The target is probable cold shock protein A, a member of a family of small proteins that bind single-stranded nucleic acids. The site is a sheet of strands with exposed aromatic side chains, bordered by charged loops, and the binder is an antibody Fv.

Target sequence: MPQGTVKWFNEEKGFGFITPDDGGKDLFVHFSAITGSTGFRTLQENQRVQFEVQASDRGPQAASVSVI

Starting design: VH: QVQLVQSGAEVKKPGASVKVSCKASGYTFTDYVINWMRQAPGQGLEWMGWIFVFWGFTKYADKFQGRVTFTLDTSISTAYMELSRLRSDDTAVYYCARENVDGTTGMEYWGQGTLVTVSS VL: DVVMTQSPLSLPVTLGQPASISCRSSQSLLSNGGNTRLHWYLQKPGQSPQLLIYKTSNRASGVPDRFSGSGSGTDFTLKISRVEAEDVGVYYCMQSGSDLSTFGQGTKLEIK

Backbone model:
């Protein structure tokens, strides 16, 4: 699975960006894409994550995002 | 230089809708959040919600959920706030304001305000 | 919703004297990383609001250093070390937490 680092996450607005390890463009992440929790879904700057890339009408975004 | 220029004053009857525009210039419109506020005559500021321009995500204050809609026309760098089923207590000055998407600052740039008067 | 309570609501001040405005939140505003999303705005008569202080203590661009902000958790303070005539207006605190943003009710500062 692709891995990367959380660039920033605006926890009050529920979105942020991940910098992929492969050198690709930063990927948008919405809180609803975060997995592995039944409660508050959030990320922190510099967290290591794994994810899938999902197409959207505004370009690729991160899906099935989990902290590693 | 950053500017937010809002549409002119409006007079509406109860039950109607109003759509206020907020035209941005001097920055990359899609990189920011637009907040909407209002202020009834002689009263304090009230937050209505925000829209993240690039992805179109919105948040509405509970009080306005179901009556307010934020939309965009990115080709002309313009945000819109539409408030439906107007009542007399919706009479207020409506403001748009720009905020950084990463949450590092507050709202640095405000529009000039748009007076909406709702009367029979 | 997080309720923001300002005091005093009316603040007459003698020109050149210090002023202090309190803002209390109904819930803690602490965030990860220690940055509390509590901001202060000034609305001068007839104008749009302007940002004074963001994230508790950071002055916005062009704001004089006689303005300072402090606080944590639920209790926040805006101080003006020496009030000038152009400081007249209504001061609002605002929280921009993870749920919904809310303003305090405002503090009207007047020169007496």
């Amino acid at each position: 699975m692709p891995q990367g680092t959380v660039k920033w996450f605006n926890e009050e607005k529920g979105f942020g960006f991940i910098t992929p390890d492969d050198g690709g463009k930063d990927l948008f992440v919405h809180f609803s894409a975060i997995t592995g929790s039944t409660g508050f879904r959030t990320l922190q700057e510099n967290q290591r994550v794994q994810f899938e890339v999902q197409a959207s009408d505004r370009g690729p975004q991160a899906a099935s995002v989990s902290v590693i | 230089q950053v500017q937010l220029v809002q549409s002119g004053a409006e007079v509406k009857k109860p039950g109607a809708s109003v759509k206020v525009s907020c035209k941005a210039s001097g920055y990359t419109f899609t990189d920011y959040v637009i907040n909407w506020m209002r202020q009834a005559p002689g009263q304090g500021l009230e937050w209505m919600g925000w829209i993240f321009v690039f992805w179109g995500f919105t948040k509405y204050a509970d009080k306005f959920q179901g009556r307010v809609t934020f939309t965009l026309d990115t080709s002309i760098s313009t945000a819109y706030m539409e408030l439906s089923r107007l009542r007399s207590d919706d009479t207020a000055v409506y403001y748009c304001a720009r905020e950084n998407v990463d949450g590092t600052t507050g709202m640095e740039y405000w529009g000039q305000g748009t007076l909406v008067t709702v009367s029979s | 919703d997080v309720v923001m309570t300002q005091s005093p609501l009316s603040l007459p001040v003698t020109l050149g004297q210090p002023a202090s405005i309190s803002c209390r939140s109904s819930q803690s505003l602490l965030s990860n990383g220690g940055n509390t999303r509590l901001h202060w705005y000034l609305q001068k008569p007839g104008q749009s609001p302007q940002l004074l202080i963001y994230k508790t203590s950071n002055r916005a661009s062009g704001v004089p250093d006689r303005f300072s902000g402090s606080g944590s958790g639920t209790d926040f303070t805006l101080k003006i070390s020496r009030v000038e005539a152009e400081d007249v207006g209504v001061y609002y605190c605002m929280q921009s937490g993870s749920d919904l943003s809310t303003f305090g009710q405002g503090t009207k500062l007047e020169i007496k």

Structures are computed here, and so is each verdict on whether an edit strengthens, weakens or preserves binding; nothing is measured. Binder residues carry H: for the heavy chain or L: for the light, and target residues have no prefix. Numbering runs sequentially along each chain.

At the start, CDR-H2 lies across F15, F28 and H30 and reaches R58, while CDR-H3 covers W8 and forms a salt bridge with K13. The light chain faces the acidic pair E11 and E12.

The first design carries H:D102K/L:S98P, and relative to the start, predicted binding improves greatly. In CDR-H3, lysine rests against W8 as aspartate did, but a positive charge generally suits an aromatic face better. In CDR-L3, a serine that only grazed E12 becomes a proline touching F31. Either edit could account for the gain, and both are carried forward.

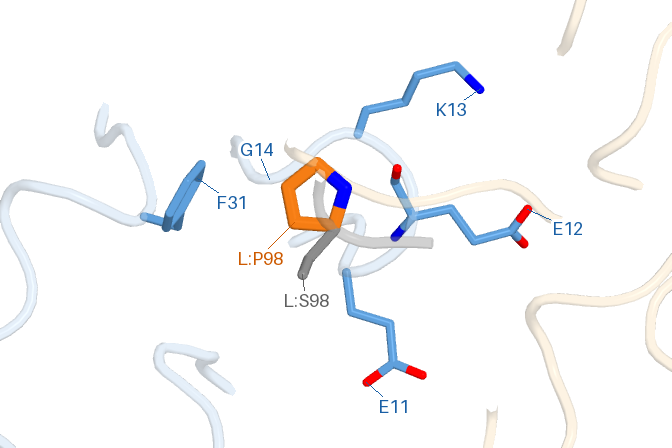
L:S98P near E12 and F31, with the old binder laid onto the new pose, the old side chain gray, the new one orange and target residues blue. Only one of the repeated predictions is pictured each time, with dashes for its possible hydrogen bonds; a bond that most other predictions lack is treated as absent in the text.

Carrying L:S31L, the Fv is predicted to bind more strongly than the best design so far. This CDR-L1 position trades a hydrogen bond to E11 for packing against it, and the backbone of neighboring L:N32 picks up a bond to E11. Leucine may cover the glutamate's carbon stem while the loop takes over the polar work. The edit stays.

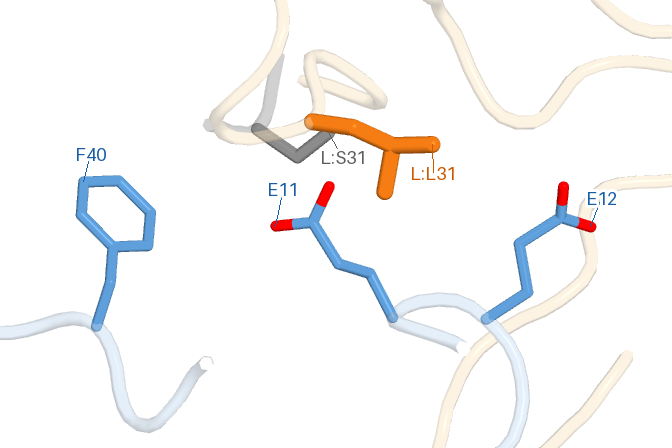
L:S31L beside E11, E12 and F40.

When it comes to L:P98D, modelled binding gets worse. Aspartate makes a backbone-to-backbone hydrogen bond with E12 but gives up proline's contact with F31, and H:W55 loses its backbone bond to R58. A negative charge may also be unwelcome beside an acidic loop.

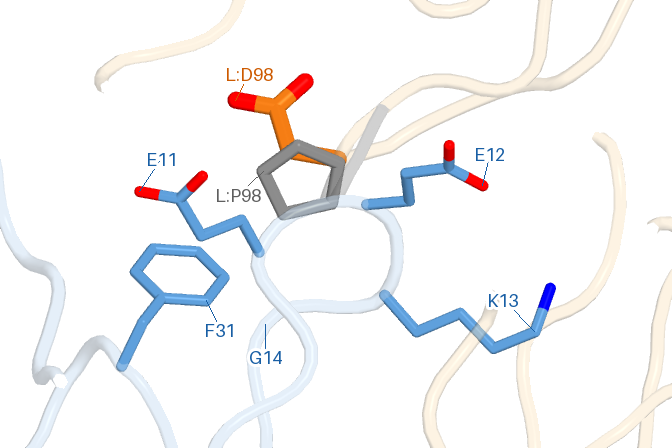
L:P98D with target residues E11 to G14 and F31.

With H:F52V/H:F57N, predicted binding deteriorates sharply. These CDR-H2 phenylalanines together covered W8, F15, F17, F28 and H30. Valine reaches only F15, and asparagine only F28. Uncovering so much aromatic surface is the likely cost, though it cannot be divided between the edits.

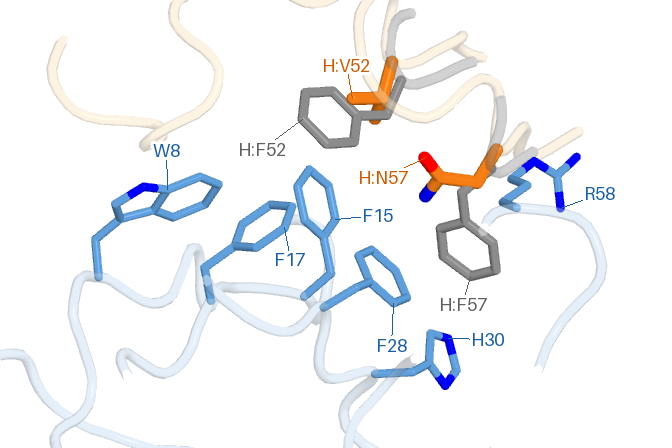
H:F52V/H:F57N facing W8, F15, F17, F28 and H30.

Carrying H:T105I/L:N32H, the design is expected to bind about as well as the best design so far. In CDR-H3, isoleucine lacks the hydroxyl that threonine offered E12, and it makes no lasting contact. In CDR-L1, histidine keeps the backbone bond to E11 and adds packing against F40, T42 and Q44. A loss and a gain may be cancelling, and neither edit is kept.

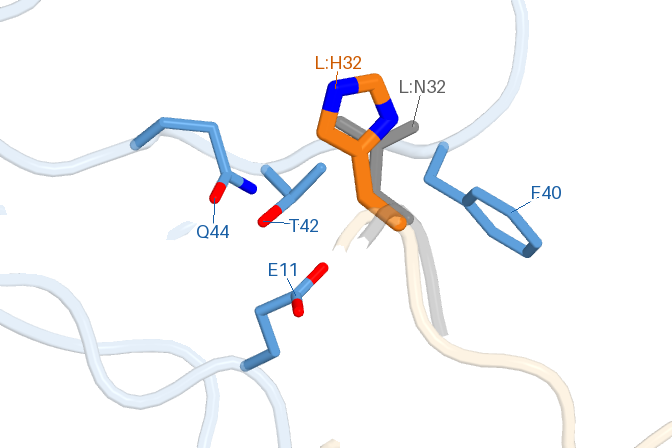
L:N32H among E11, F40, T42 and Q44.

As for L:L31Y, computed binding gets worse. Tyrosine touches E11 as leucine did and also reaches F40, but the L:N32 backbone bond to E11 disappears, as does the contact of H:W55 with P60. That bond arrived with the leucine, so the larger ring may be nudging CDR-L1 out of a useful position.

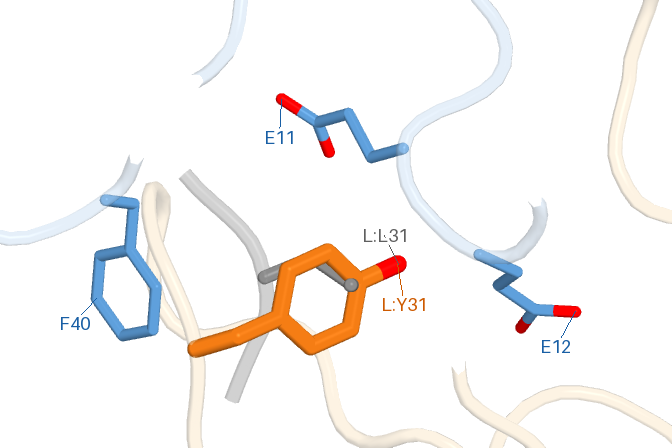
L:L31Y beside E11, E12 and F40.

Next is H:V53L/L:R37N, and predicted binding falls steeply. In CDR-H2, valine only brushed R58, and leucine finds no stable partner. In CDR-L1, asparagine still touches E12 but lacks arginine's positive charge. Elsewhere, H:V33 comes off K13 and H:F57 off F15. Losing a countercharge for E12 is a plausible cause, although the leucine could share the blame.

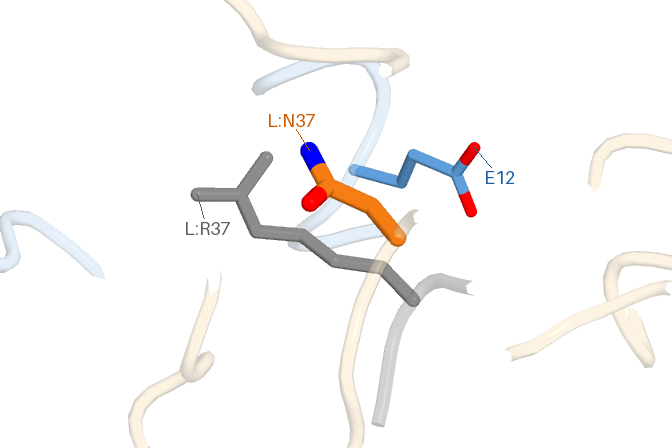
L:R37N next to E12.

Carrying H:F57R, the Fv is predicted to bind much like the best design so far. Arginine gives up the ring's contacts with F15 and F28, but stays against H30 and hydrogen-bonds to it. Meanwhile H:F52 reaches F28, and the H:V53 backbone bonds to R58. These gains appear to compensate, suggesting that this position need not be aromatic. The edit is not adopted.

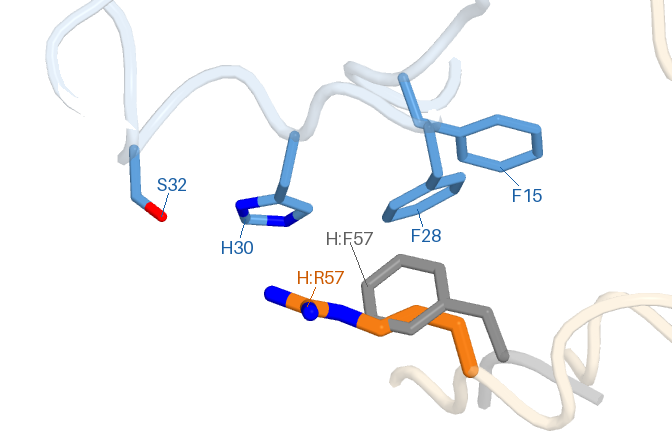
H:F57R with F15, F28, H30 and S32.

When it comes to H:F52L/L:S96R, modelled binding gets much worse. Leucine keeps F15 and touches F28 but loses W8 and F17, and H:F54 slips off F17 too. In CDR-L3, serine hydrogen-bonded to both E12 and K13. Arginine merely lies against E12 and brings its positive charge close to K13. Either edit could do harm, and the second is a reminder that this loop carries both charges.

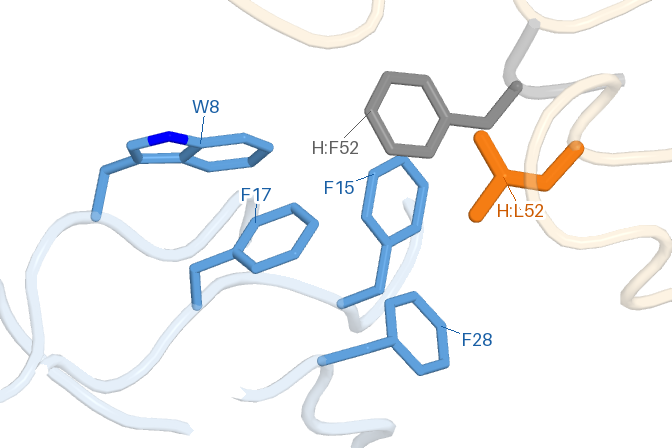
H:F52L over W8, F15, F17 and F28.

With H:W55R/H:F57E, predicted binding holds about level. In CDR-H2, tryptophan spread over F17, F28 and the stretch from R58 to P60. Arginine keeps the packing against F28 and R58, and hydrogen-bonds to S56, Q61 and the backbone of R58 and P60. Glutamate leaves F15 and H30, stays on F28 and forms a salt bridge with R58. A polar network seems able to replace aromatic packing at this edge, but the pair is not kept.

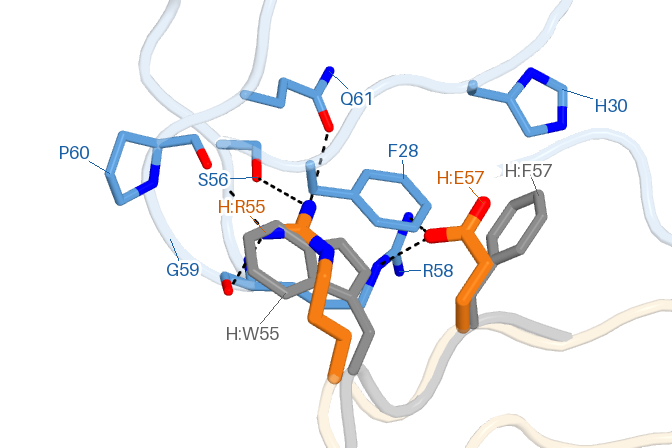
H:W55R/H:F57E near F28, H30, S56, R58, P60 and Q61.

Carrying L:P98N, the design is expected to bind more weakly than the best design so far. Asparagine preserves the F31 contact and adds a backbone bond with E12, while H:W55 loses P60. The local contacts do not explain the drop. Perhaps proline matters because its ring restrains the shape of CDR-L3, which neither asparagine nor aspartate can do in the same way.

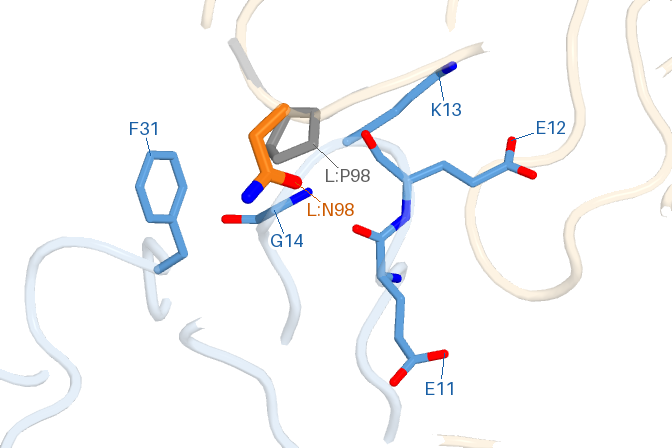
L:P98N with target residues E11 to G14 and F31.

As for H:W50Q/H:W55I, computed binding gets far worse. In CDR-H2, H:W50 lay against K13 and F15, while H:W55 spanned F17, F28 and the R58 loop. The model cannot place this variant reliably on the target, so its new contacts are unknown. Removing both broad rings may leave too little surface to seat the loop.

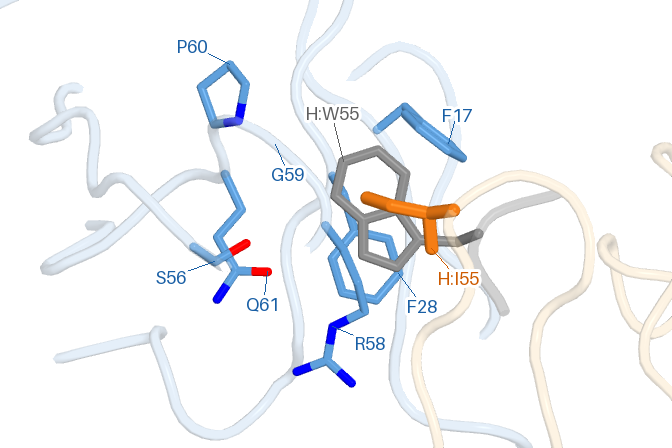
H:W55I with F17, F28 and the target loop around R58.

Next comes H:W50D/H:F52Y, and predicted binding deteriorates severely. Aspartate gains a salt bridge with K13 but forfeits tryptophan's packing against K13 and F15. Tyrosine holds F15 and F17 and loses W8. In addition, H:K59 ends up near the like-charged K13, and H:W55 lets go of G59 and P60. A salt bridge seems a poor substitute for the tryptophan, though the tyrosine's added hydroxyl may also contribute.

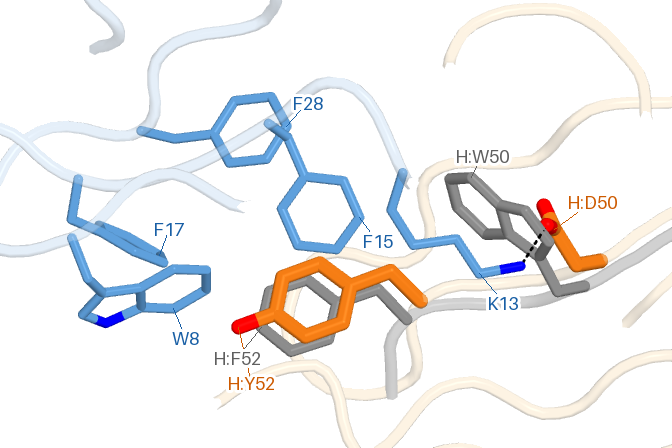
H:W50D/H:F52Y facing W8, K13, F15, F17 and F28.

Carrying H:F57L/L:G33N, the Fv is predicted to bind more strongly than the best design so far. Leucine retains F15 and H30, while H:F52 takes over F28. H:V33 gains F15, and H:W55 exchanges F17 and P60 for Q61. In CDR-L1, a glycine that scarcely met E11 becomes an asparagine that lies against it and bonds to it through both backbone and side chain. That fuller grip is an appealing explanation, but neither edit is tested alone. Both are carried forward.

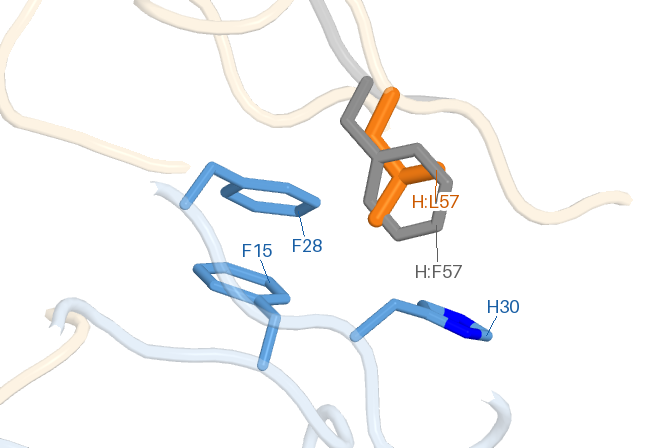
H:F57L beside F15, F28 and H30.

When it comes to L:P98H, modelled binding gets worse. Histidine loses F31 and settles on nothing else. L:R37 gains a salt bridge with E12 and L:N32 a hydrogen bond to E11, but H:V33 and H:V101 come off F15, and H:T105 loses its bond to E12. Such scattered changes fit the idea that proline helps set the binder's pose.

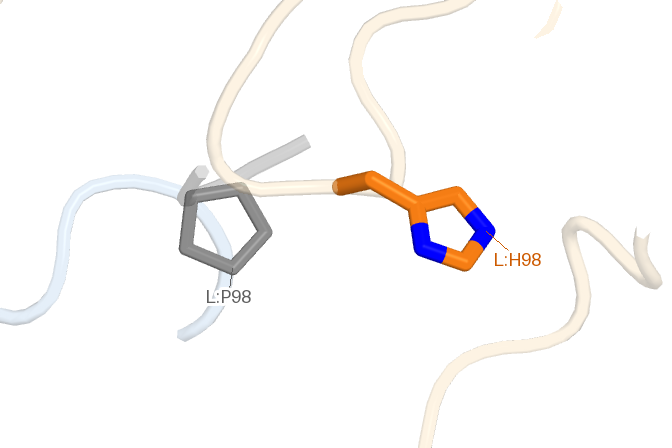
L:P98H, with the old binder laid onto the new pose and no target residue close enough to draw.

With L:L31Y/L:N33H, predicted binding declines. Tyrosine extends leucine's packing from E11 to E12 and bonds to the backbone of both, while histidine abandons asparagine's hold on E11 for Q44. L:N32 also loses its backbone bond to E11, as it did with L:L31Y alone, and H:T105 leaves E12. The new bonds apparently fail to repay the ones they displace.

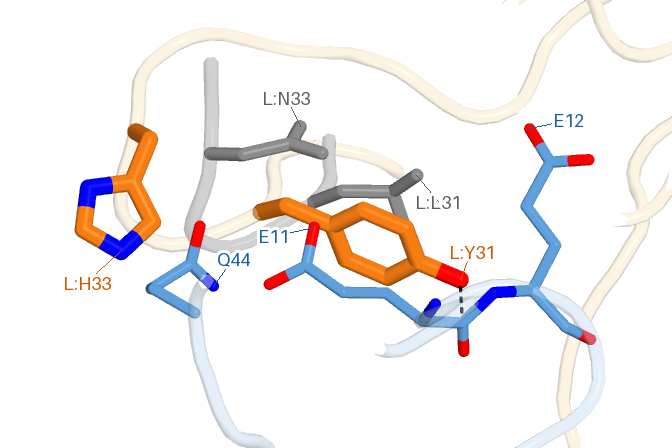
L:L31Y/L:N33H near E11, E12 and Q44.

The best design of the series carries H:F57L/H:D102K/L:S31L/L:G33N/L:S98P. It is predicted to bind far better than the start, and its interface is modelled with confidence.

Final design: VH: QVQLVQSGAEVKKPGASVKVSCKASGYTFTDYVINWMRQAPGQGLEWMGWIFVFWGLTKYADKFQGRVTFTLDTSISTAYMELSRLRSDDTAVYYCARENVKGTTGMEYWGQGTLVTVSS VL: DVVMTQSPLSLPVTLGQPASISCRSSQSLLLNNGNTRLHWYLQKPGQSPQLLIYKTSNRASGVPDRFSGSGSGTDFTLKISRVEAEDVGVYYCMQSGPDLSTFGQGTKLEIK

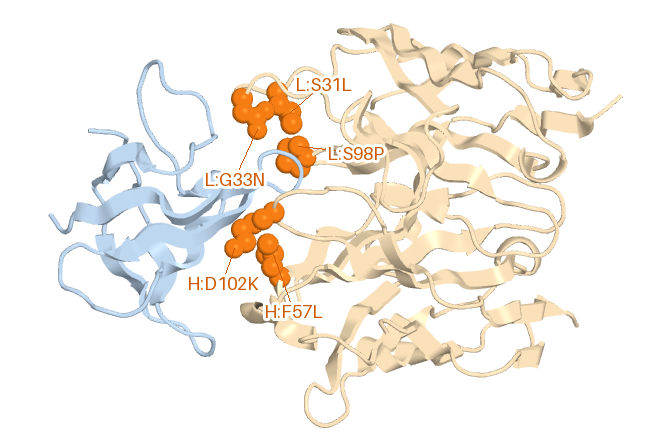
The whole final complex, with the target pale blue, the binder pale orange and side chains that differ from the start as orange spheres.

Against this target, the predictions favor broad hydrophobic cover for the aromatic sheet. That means tryptophan at H:50 against K13 and F15, and phenylalanine at H:52 over F15, F17 and F28, with H:V101 and H:K102 on W8. Every design that alters H:50 or H:52 fares far worse, though always alongside another edit. The edge near H30 and R58 is more forgiving: H:57 accepts leucine or arginine, and arginine at H:55 with glutamate at H:57 roughly matches the aromatic pair.

Around E11, E12 and K13, the predictions favor compact side chains and well-placed hydrogen bonds: leucine at L:31, asparagine at L:33 and serine at L:96, with the positive L:R37 kept beside E12. At L:98, next to F31, they prefer proline to aspartate, asparagine or histidine. They argue against tyrosine at L:31, a positive charge crowding K13, and giving up the central aromatic packing for a new polar contact.